# A nanobody on the TrkA C-terminal domain-containing protein, one replacement at a time

The target is the TrkA C-terminal domain-containing protein from Dinoroseobacter.

Target sequence: MTLPETFPAGKVSGLDLPRDTRPVARIRDGVEALADPETELCPGDCLLLAGTPDALETAAKALKDA

Starting nanobody, the first parent sequence, numbered sequentially along the chain: QVQLQESGGGLVQAGGSLRLSCAASGNTDGIVADGWYRQAPGKEREFVAGIYRGVLRIYADSVKGRFTISRDNAKNTVYLQMNSLKPEDTAVYYCAVRVQLEPGGDDRITYWGQGTQVTVSS

The two are predicted to dock like this:
Amino acid sequence: MTLPETFPAGKVSGLDLPRDTRPVARIRDGVEALADPETELCPGDCLLLAGTPDALETAAKALKDA
Amino acid sequence: QVQLQESGGGLVQAGGSLRLSCAASGNTDGIVADGWYRQAPGKEREFVAGIYRGVLRIYADSVKGRFTISRDNAKNTVYLQMNSLKPEDTAVYYCAVRVQLEPGGDDRITYWGQGTQVTVSS
């Protein structure tokens, strides 16, 4: 999913994701990086999440309003 | 319209703690995001912490591990628990809420509080 332009830029470690979700990768300009705690996230990045279907839907909705 | 009232600011020594509160009143049903921002003299306003759809929390790198954002849905009140305070945390702290004007709609409006001063002495 693509991070909104209002997203507060910062490290993956700054995200406290809902239970049963985790960040997997950041895709920026077609380049994939692992979503390690120190990986920077900025508006427009694509963030790949893993989790249960219901948890993923909940997390995605919340991220779109970030 | 949403009205925001911040409280809990003040003077505290380094290493101390404060809890900020932001009570929302008015037409609060559409609130989809709650946040805290701060502005020190001579600096731009910066993001501190946010809670989104009640389930996602995001913290600025400088406060991660020291500050905790939480929400009491029954009271429409957002809290910022600030621990291990440093002189660098001295700023006016503003709460903000984003309101979805219609269910399922794309329109959002942001309401800001008046700010509460936090001063951390060494």

Everything here is computed, not measured: the structures are modelled, and each outcome is decided by a structure prediction model's score for the interface, with no assay behind it.

## CDR2 across the target's helices and loops

What happens when the binder's L56, in the middle of CDR2, becomes glutamate, L56E?

The L56E candidate is predicted to bind far more weakly, so the parent sequence stays unchanged. In the parent, L56 rests against the target's L17, A62 and L63, all of them hydrophobic. The model gives no reliable placement for E56. A likely reason is that a charged side chain is poorly suited to such greasy surroundings.

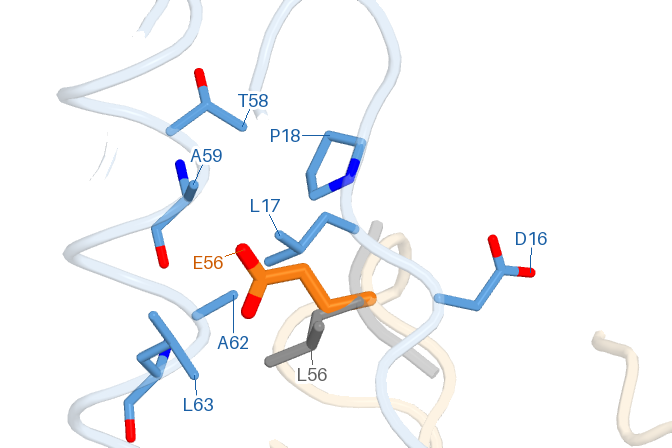
Close-up of L56E, with the old side chain in gray, the new one in orange and target residues including L17, A62 and L63 in blue. These views use one predicted model apiece and draw its polar contacts as dashes; only those that persist from model to model count as bonds in the text.

Can the binder's I58, further along CDR2, lose a single carbon, as in I58V?

I58V is far inferior to the parent by the score, and I58 is kept. The isoleucine touches F7, P8 and L15, three hydrophobic residues in the target's loops. Valine is just as hydrophobic but smaller, so it probably fills this site less well. Its own contacts can't be read with confidence.

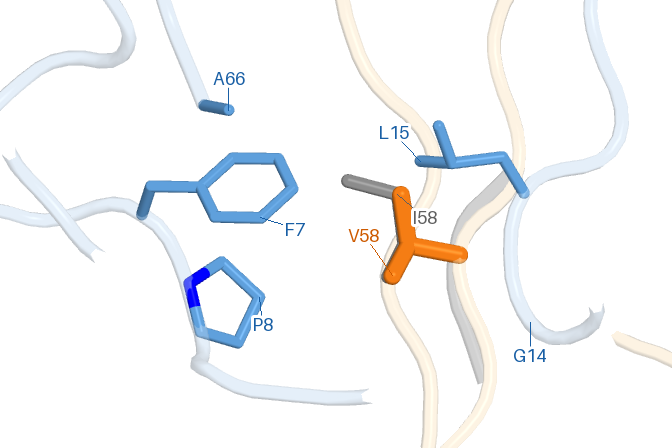
Close-up of I58V, with the target's F7, P8 and L15 among the residues drawn.

What if two CDR2 side chains are cut back together, Y52A and R57N?

This candidate is expected to have reduced affinity, and the parent sequence carries on. Y52 lies against the target's A62 and A66, while R57 contacts D16 and also holds it through a backbone-to-backbone hydrogen bond. Alanine removes the aromatic ring and asparagine removes a positive charge near an acidic residue. Either loss could matter, but the pair can't show which does, and neither new residue is placed dependably.

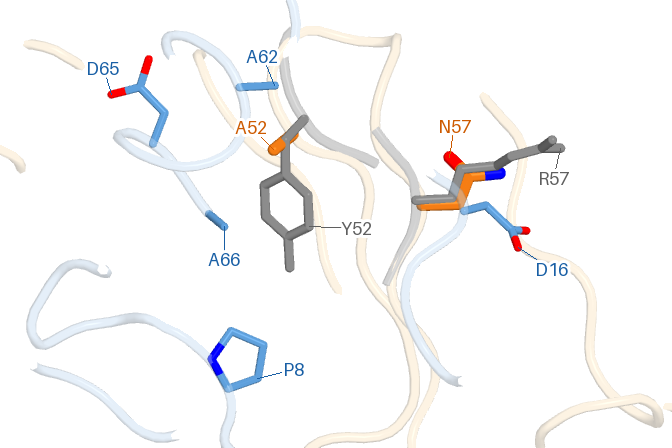
Close-up of Y52A and R57N, with the target's D16, A62 and A66 among the residues drawn.

## CDR1 beside D65

Does a positive charge in CDR1 help, if the binder's V32 becomes arginine, V32R?

V32R is predicted to bind much more weakly, so V32 remains. The valine's one modelled contact is with the target's D65, at the end of a helix. On charge alone, arginine ought to suit an aspartate. The contacts therefore don't explain this result, and the model offers no trustworthy position for R32.

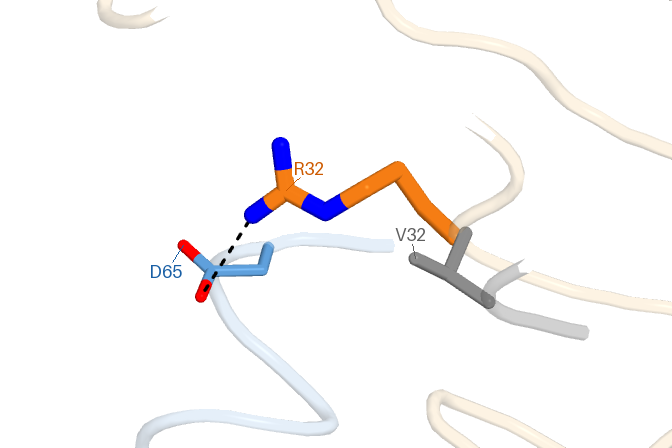
Close-up of V32R beside the target's D65.

## CDR2 with CDR3 alongside

How does the binder fare with a reversed charge at one CDR2 position and a reshaped side chain at another, R53D with I58L?

The double replacement scores as inferior, and the parent sequence is retained. R53 touches A62 and forms a salt bridge with the target's D65; I58 sits on F7, P8 and L15. Aspartate at 53 would put a negative charge near another negative charge, a plausible source of trouble. Leucine keeps the size and hydrophobicity of isoleucine but branches differently. The two effects aren't separated, and neither new contact set is clear.

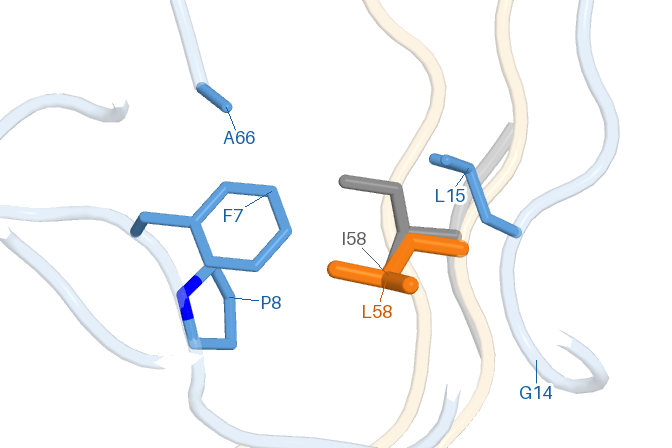
Close-up of I58L, with the target's F7, P8 and L15 among the residues drawn.

Would a different pair at 52 and 57 be tolerated, Y52N with R57G?

By the score, this candidate too is weaker than its parent, which stays in place. The contacts at stake are again those of Y52 with A62 and A66, and of R57 with D16. Asparagine is smaller and more polar than tyrosine, and glycine has no side chain at all. Lost contact area is a reasonable explanation, though the share owed to each position remains unknown.

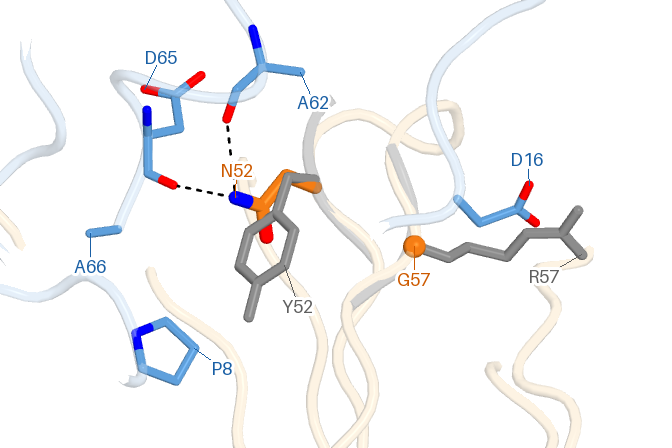
Close-up of Y52N and R57G, with the target's D16, A62 and A66 among the residues drawn.

What follows from pairing a polar residue in CDR2 with an aromatic one in CDR3, I58Q and R98Y?

Predicted affinity falls by a large margin, and both original residues are kept. I58 has its hydrophobic neighbors F7, P8 and L15, where glutamine's polar group is probably unwelcome. R98 reaches across from CDR3, its side chain hydrogen-bonding to the backbone of the target's D65 and A66, and tyrosine lacks its positive charge. The drop can't be assigned to one replacement, and the modelled positions of Q58 and Y98 are uncertain.

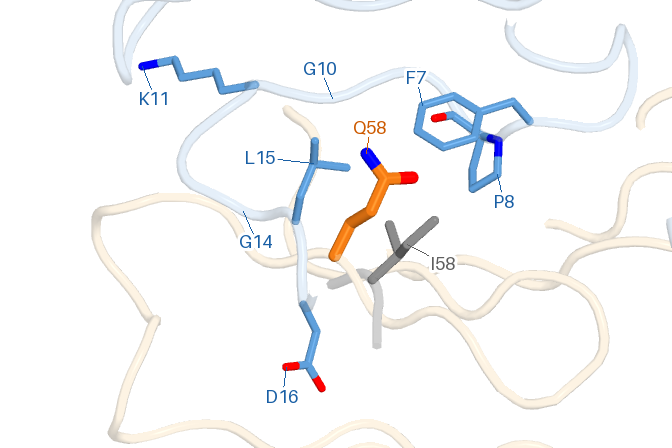
Close-up of I58Q, with the target's F7, P8 and L15 among the residues drawn.

Can a large aromatic residue stand in for the charged R53 of CDR2, as in R53W?

R53W is predicted to bind more tightly, and it becomes the new parent sequence. The salt bridge between R53 and D65 is gone, but W53 contacts the target's K61, A62 and D65 and hydrogen-bonds to D65. Broader contact from a large aromatic side chain may outweigh the lost charge pairing. Elsewhere, D61 of the binder gains a contact with G10, while V32 loses D65 and R98 loses its hydrogen bond to A66.

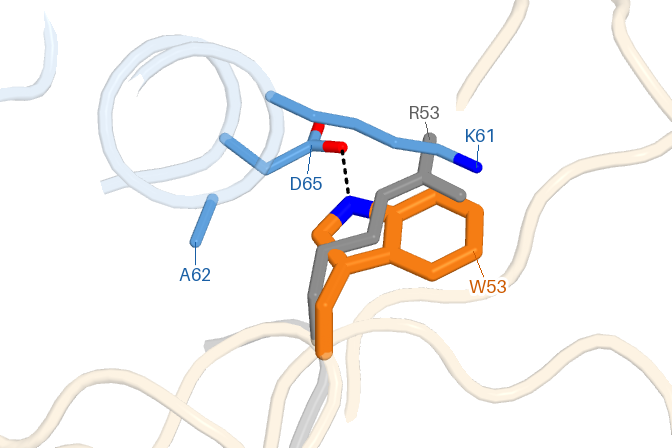
Close-up of R53W, with the target's K61, A62 and D65.

With W53 in place, what do two trims in CDR2 do, L56V together with Y59F?

The pair is superior by the score, and both replacements are carried forward. In this parent, L56 touches L17, P18, A62 and L63; V56 keeps the first three and gives up L63. F59 preserves the backbone-to-backbone hydrogen bond with the target's G14, as expected when only the side chain changes. V32 regains D65, while V55 loses P18 and D61 loses G10. These contacts don't account for the gain, and the two replacements can't be credited separately.

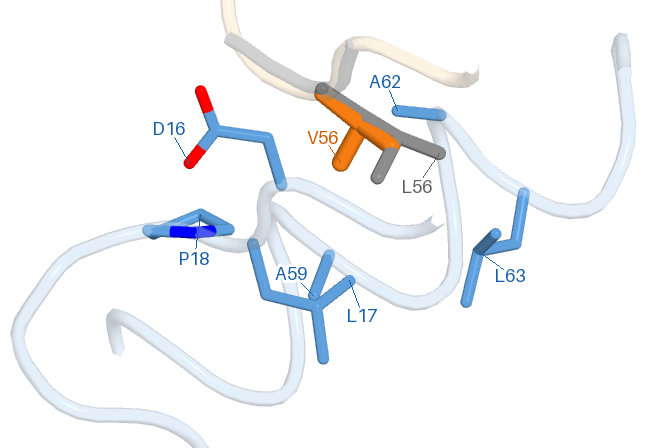
Close-up of L56V, with the target's L17, P18, A62 and L63 among the residues drawn.

Can the binder's Y52 be swapped for a smaller ring, Y52H?

Y52H is expected to reduce affinity strongly, so tyrosine stays. Y52 now lies against the target's A62, D65 and A66. Histidine is still aromatic, but it is smaller and more polar, which probably suits the two alanines less well. No dependable contacts are available for H52.

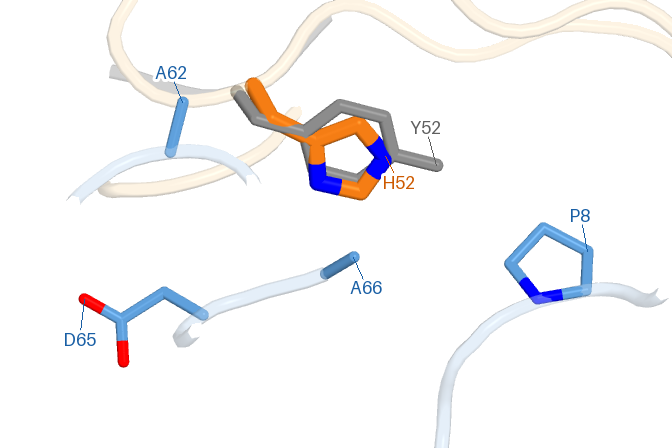
Close-up of Y52H, with the target's A62, D65 and A66 among the residues drawn.

If tryptophan serves at 53, does it also serve at 57, as in R57W?

Here the candidate is far inferior to the parent, and R57 is kept. This position faces the target's D16, with which R57 now makes a salt bridge as well as its backbone-to-backbone hydrogen bond. Tryptophan is bulky and uncharged, so the loss of the charge pairing is a likely cause. The model is unsure where W57 goes.

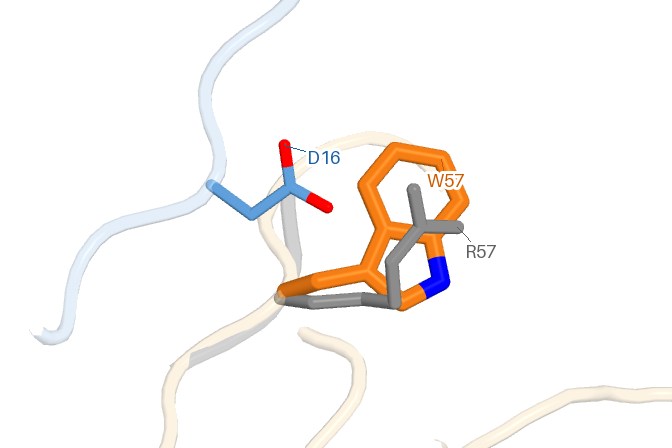
Close-up of R57W laid onto the parent's pose, with the target's D16.

## CDR3 at the D65 end, and position 58 again

Does it matter which positive residue sits at 98 in CDR3, if R98 becomes lysine, R98K?

R98K is predicted to bind more tightly, and lysine joins the parent sequence. R98 contacts the target's T6 and hydrogen-bonds to the backbone of D65. K98 keeps that hydrogen bond and touches D65 itself, but no longer T6, and V32 again loses D65. Both residues are positively charged, which suits an acidic neighbor, so charge alone doesn't explain why lysine scores higher.

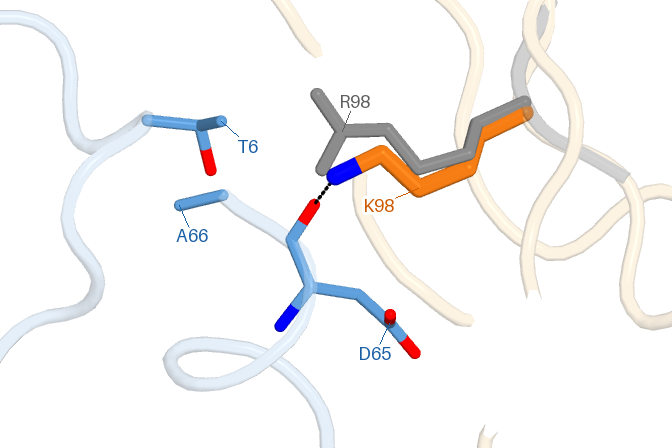
Close-up of R98K, with the target's T6, D65 and A66.

Could a longer, more flexible hydrophobic side chain replace I58, as in I58M?

The I58M candidate is predicted to bind far more weakly, leaving I58 in place. This time the new contacts are visible: M58 reaches F7, G10, G14 and L15 but loses P8, and V32 regains D65. Methionine is hydrophobic, so that property alone isn't enough here. Its flexibility may make it a poorer fit, although the contact list by itself wouldn't foretell so large a drop.

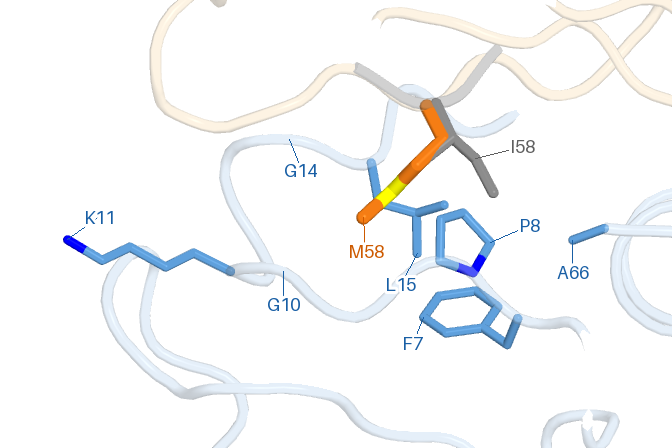
Close-up of I58M, with the target's F7, P8, G10, G14 and L15 among the residues drawn.

What becomes of the binder's R108, in CDR3, when it is replaced by histidine, R108H?

R108H is much inferior by the score, and the arginine stays. R108 forms a salt bridge with the target's D65, whereas H108 manages only a hydrogen bond to it. Histidine is mostly uncharged at neutral pH, so a weaker charge pairing is the probable reason. New contacts from V32 to D65 and from K98 to T6 and A66 don't make up for it, and Y52 loses D65.

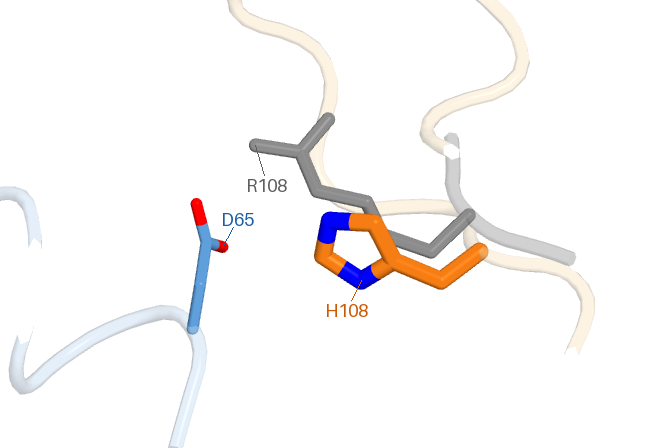
Close-up of R108H beside the target's D65.

Now that the residues around it have changed, is I58V any more acceptable?

It isn't: I58V is again expected to reduce affinity greatly, and isoleucine is kept. I58 still covers F7, P8 and L15, just as in the starting design. The same replacement gives a similar result in both settings, which supports the inference that valine is too small here. V58 once more lacks a reliable placement.

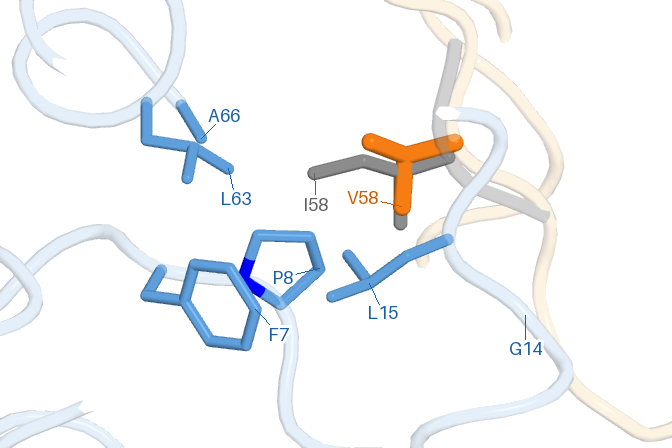
Close-up of I58V laid onto the parent's pose, with the target's F7, P8 and L15 among the residues drawn.

Can an aromatic residue take over from K98 in CDR3, as in K98Y?

K98Y is predicted to bind far more weakly, so lysine remains. K98 touches the target's D65 and hydrogen-bonds to its backbone. Tyrosine can form hydrogen bonds but carries no positive charge, which probably makes it a worse partner for this acidic residue. How Y98 would sit is left unresolved.

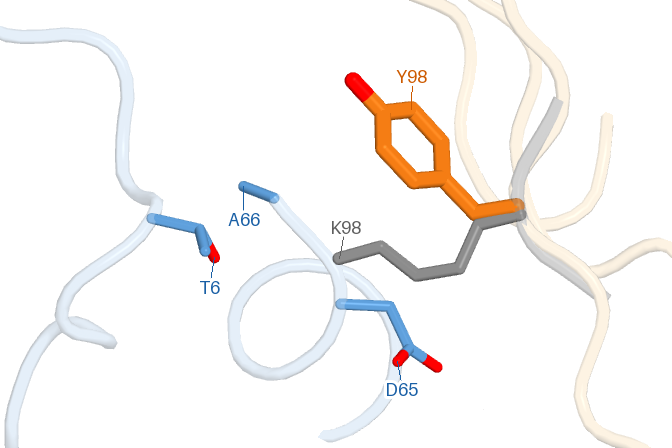
Close-up of K98Y laid onto the parent's pose, with the target's T6, D65 and A66.

## The center of CDR2

What if neighboring valines change together, one to a large aromatic and one to a polar residue, V55W with V56T?

Together they are far inferior by the score, and both valines stay. V55 touches the target's T58, and V56 rests on L17 and A62. Tryptophan is much larger than valine, and threonine is close to valine in size but more polar. Either change might be harmful; the pair can't tell them apart, and the model places neither new side chain with confidence.

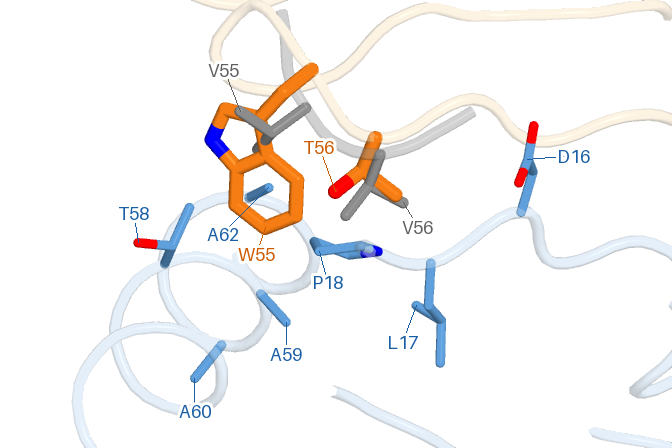
Close-up of V55W and V56T laid onto the parent's pose, with the target's L17, T58 and A62 among the residues drawn.

## The complete interface

Which sequence is the overall best?

It is the parent carrying R53W, L56V, Y59F and R98K, predicted to bind far more tightly than the starting design.

Final sequence: QVQLQESGGGLVQAGGSLRLSCAASGNTDGIVADGWYRQAPGKEREFVAGIYWGVVRIFADSVKGRFTISRDNAKNTVYLQMNSLKPEDTAVYYCAVKVQLEPGGDDRITYWGQGTQVTVSS

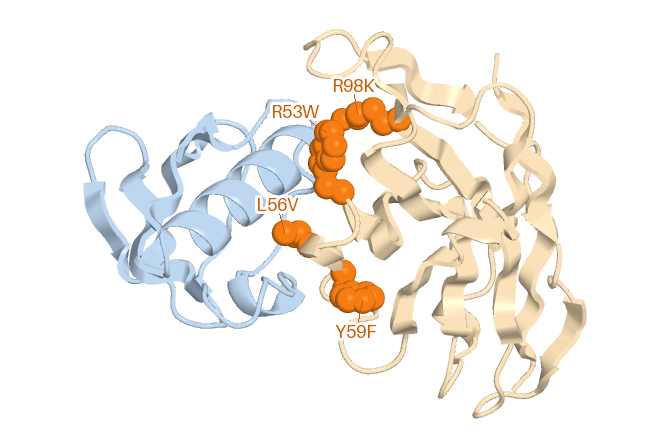
The whole final complex, with the target in pale blue, the binder in pale orange and the side chains that differ from the start as orange spheres.

## What this target wants from a binder

Which positions carry the interface, and what does each need?

The predictions favor a CDR2 that is hydrophobic at its center, with CDR3 supplying positive charge. Position 58 is the strictest: it favors isoleucine over F7, P8 and L15. Valine and methionine each fail there alone, while leucine and glutamine were tried only alongside other changes. Position 56 favors a hydrophobic residue against L17 and A62. Glutamate does badly there; valine arrived with Y59F, so its own benefit is unproven.

Around A62 and D65, the predictions favor tryptophan at 53 and tyrosine at 52. Position 57 favors arginine facing D16, and tryptophan is a poor substitute. In CDR3, lysine is preferred to arginine at 98, and arginine to histidine at 108, both near D65. Yet positive charge near D65 isn't always favored: arginine at 32 does badly.

What is best avoided? The predictions speak against charge at 56, smaller or more flexible side chains at 58, histidine at 52, and the loss of positive charge at 57 or 98. The evidence on 55 is weaker, since it changed only together with 56.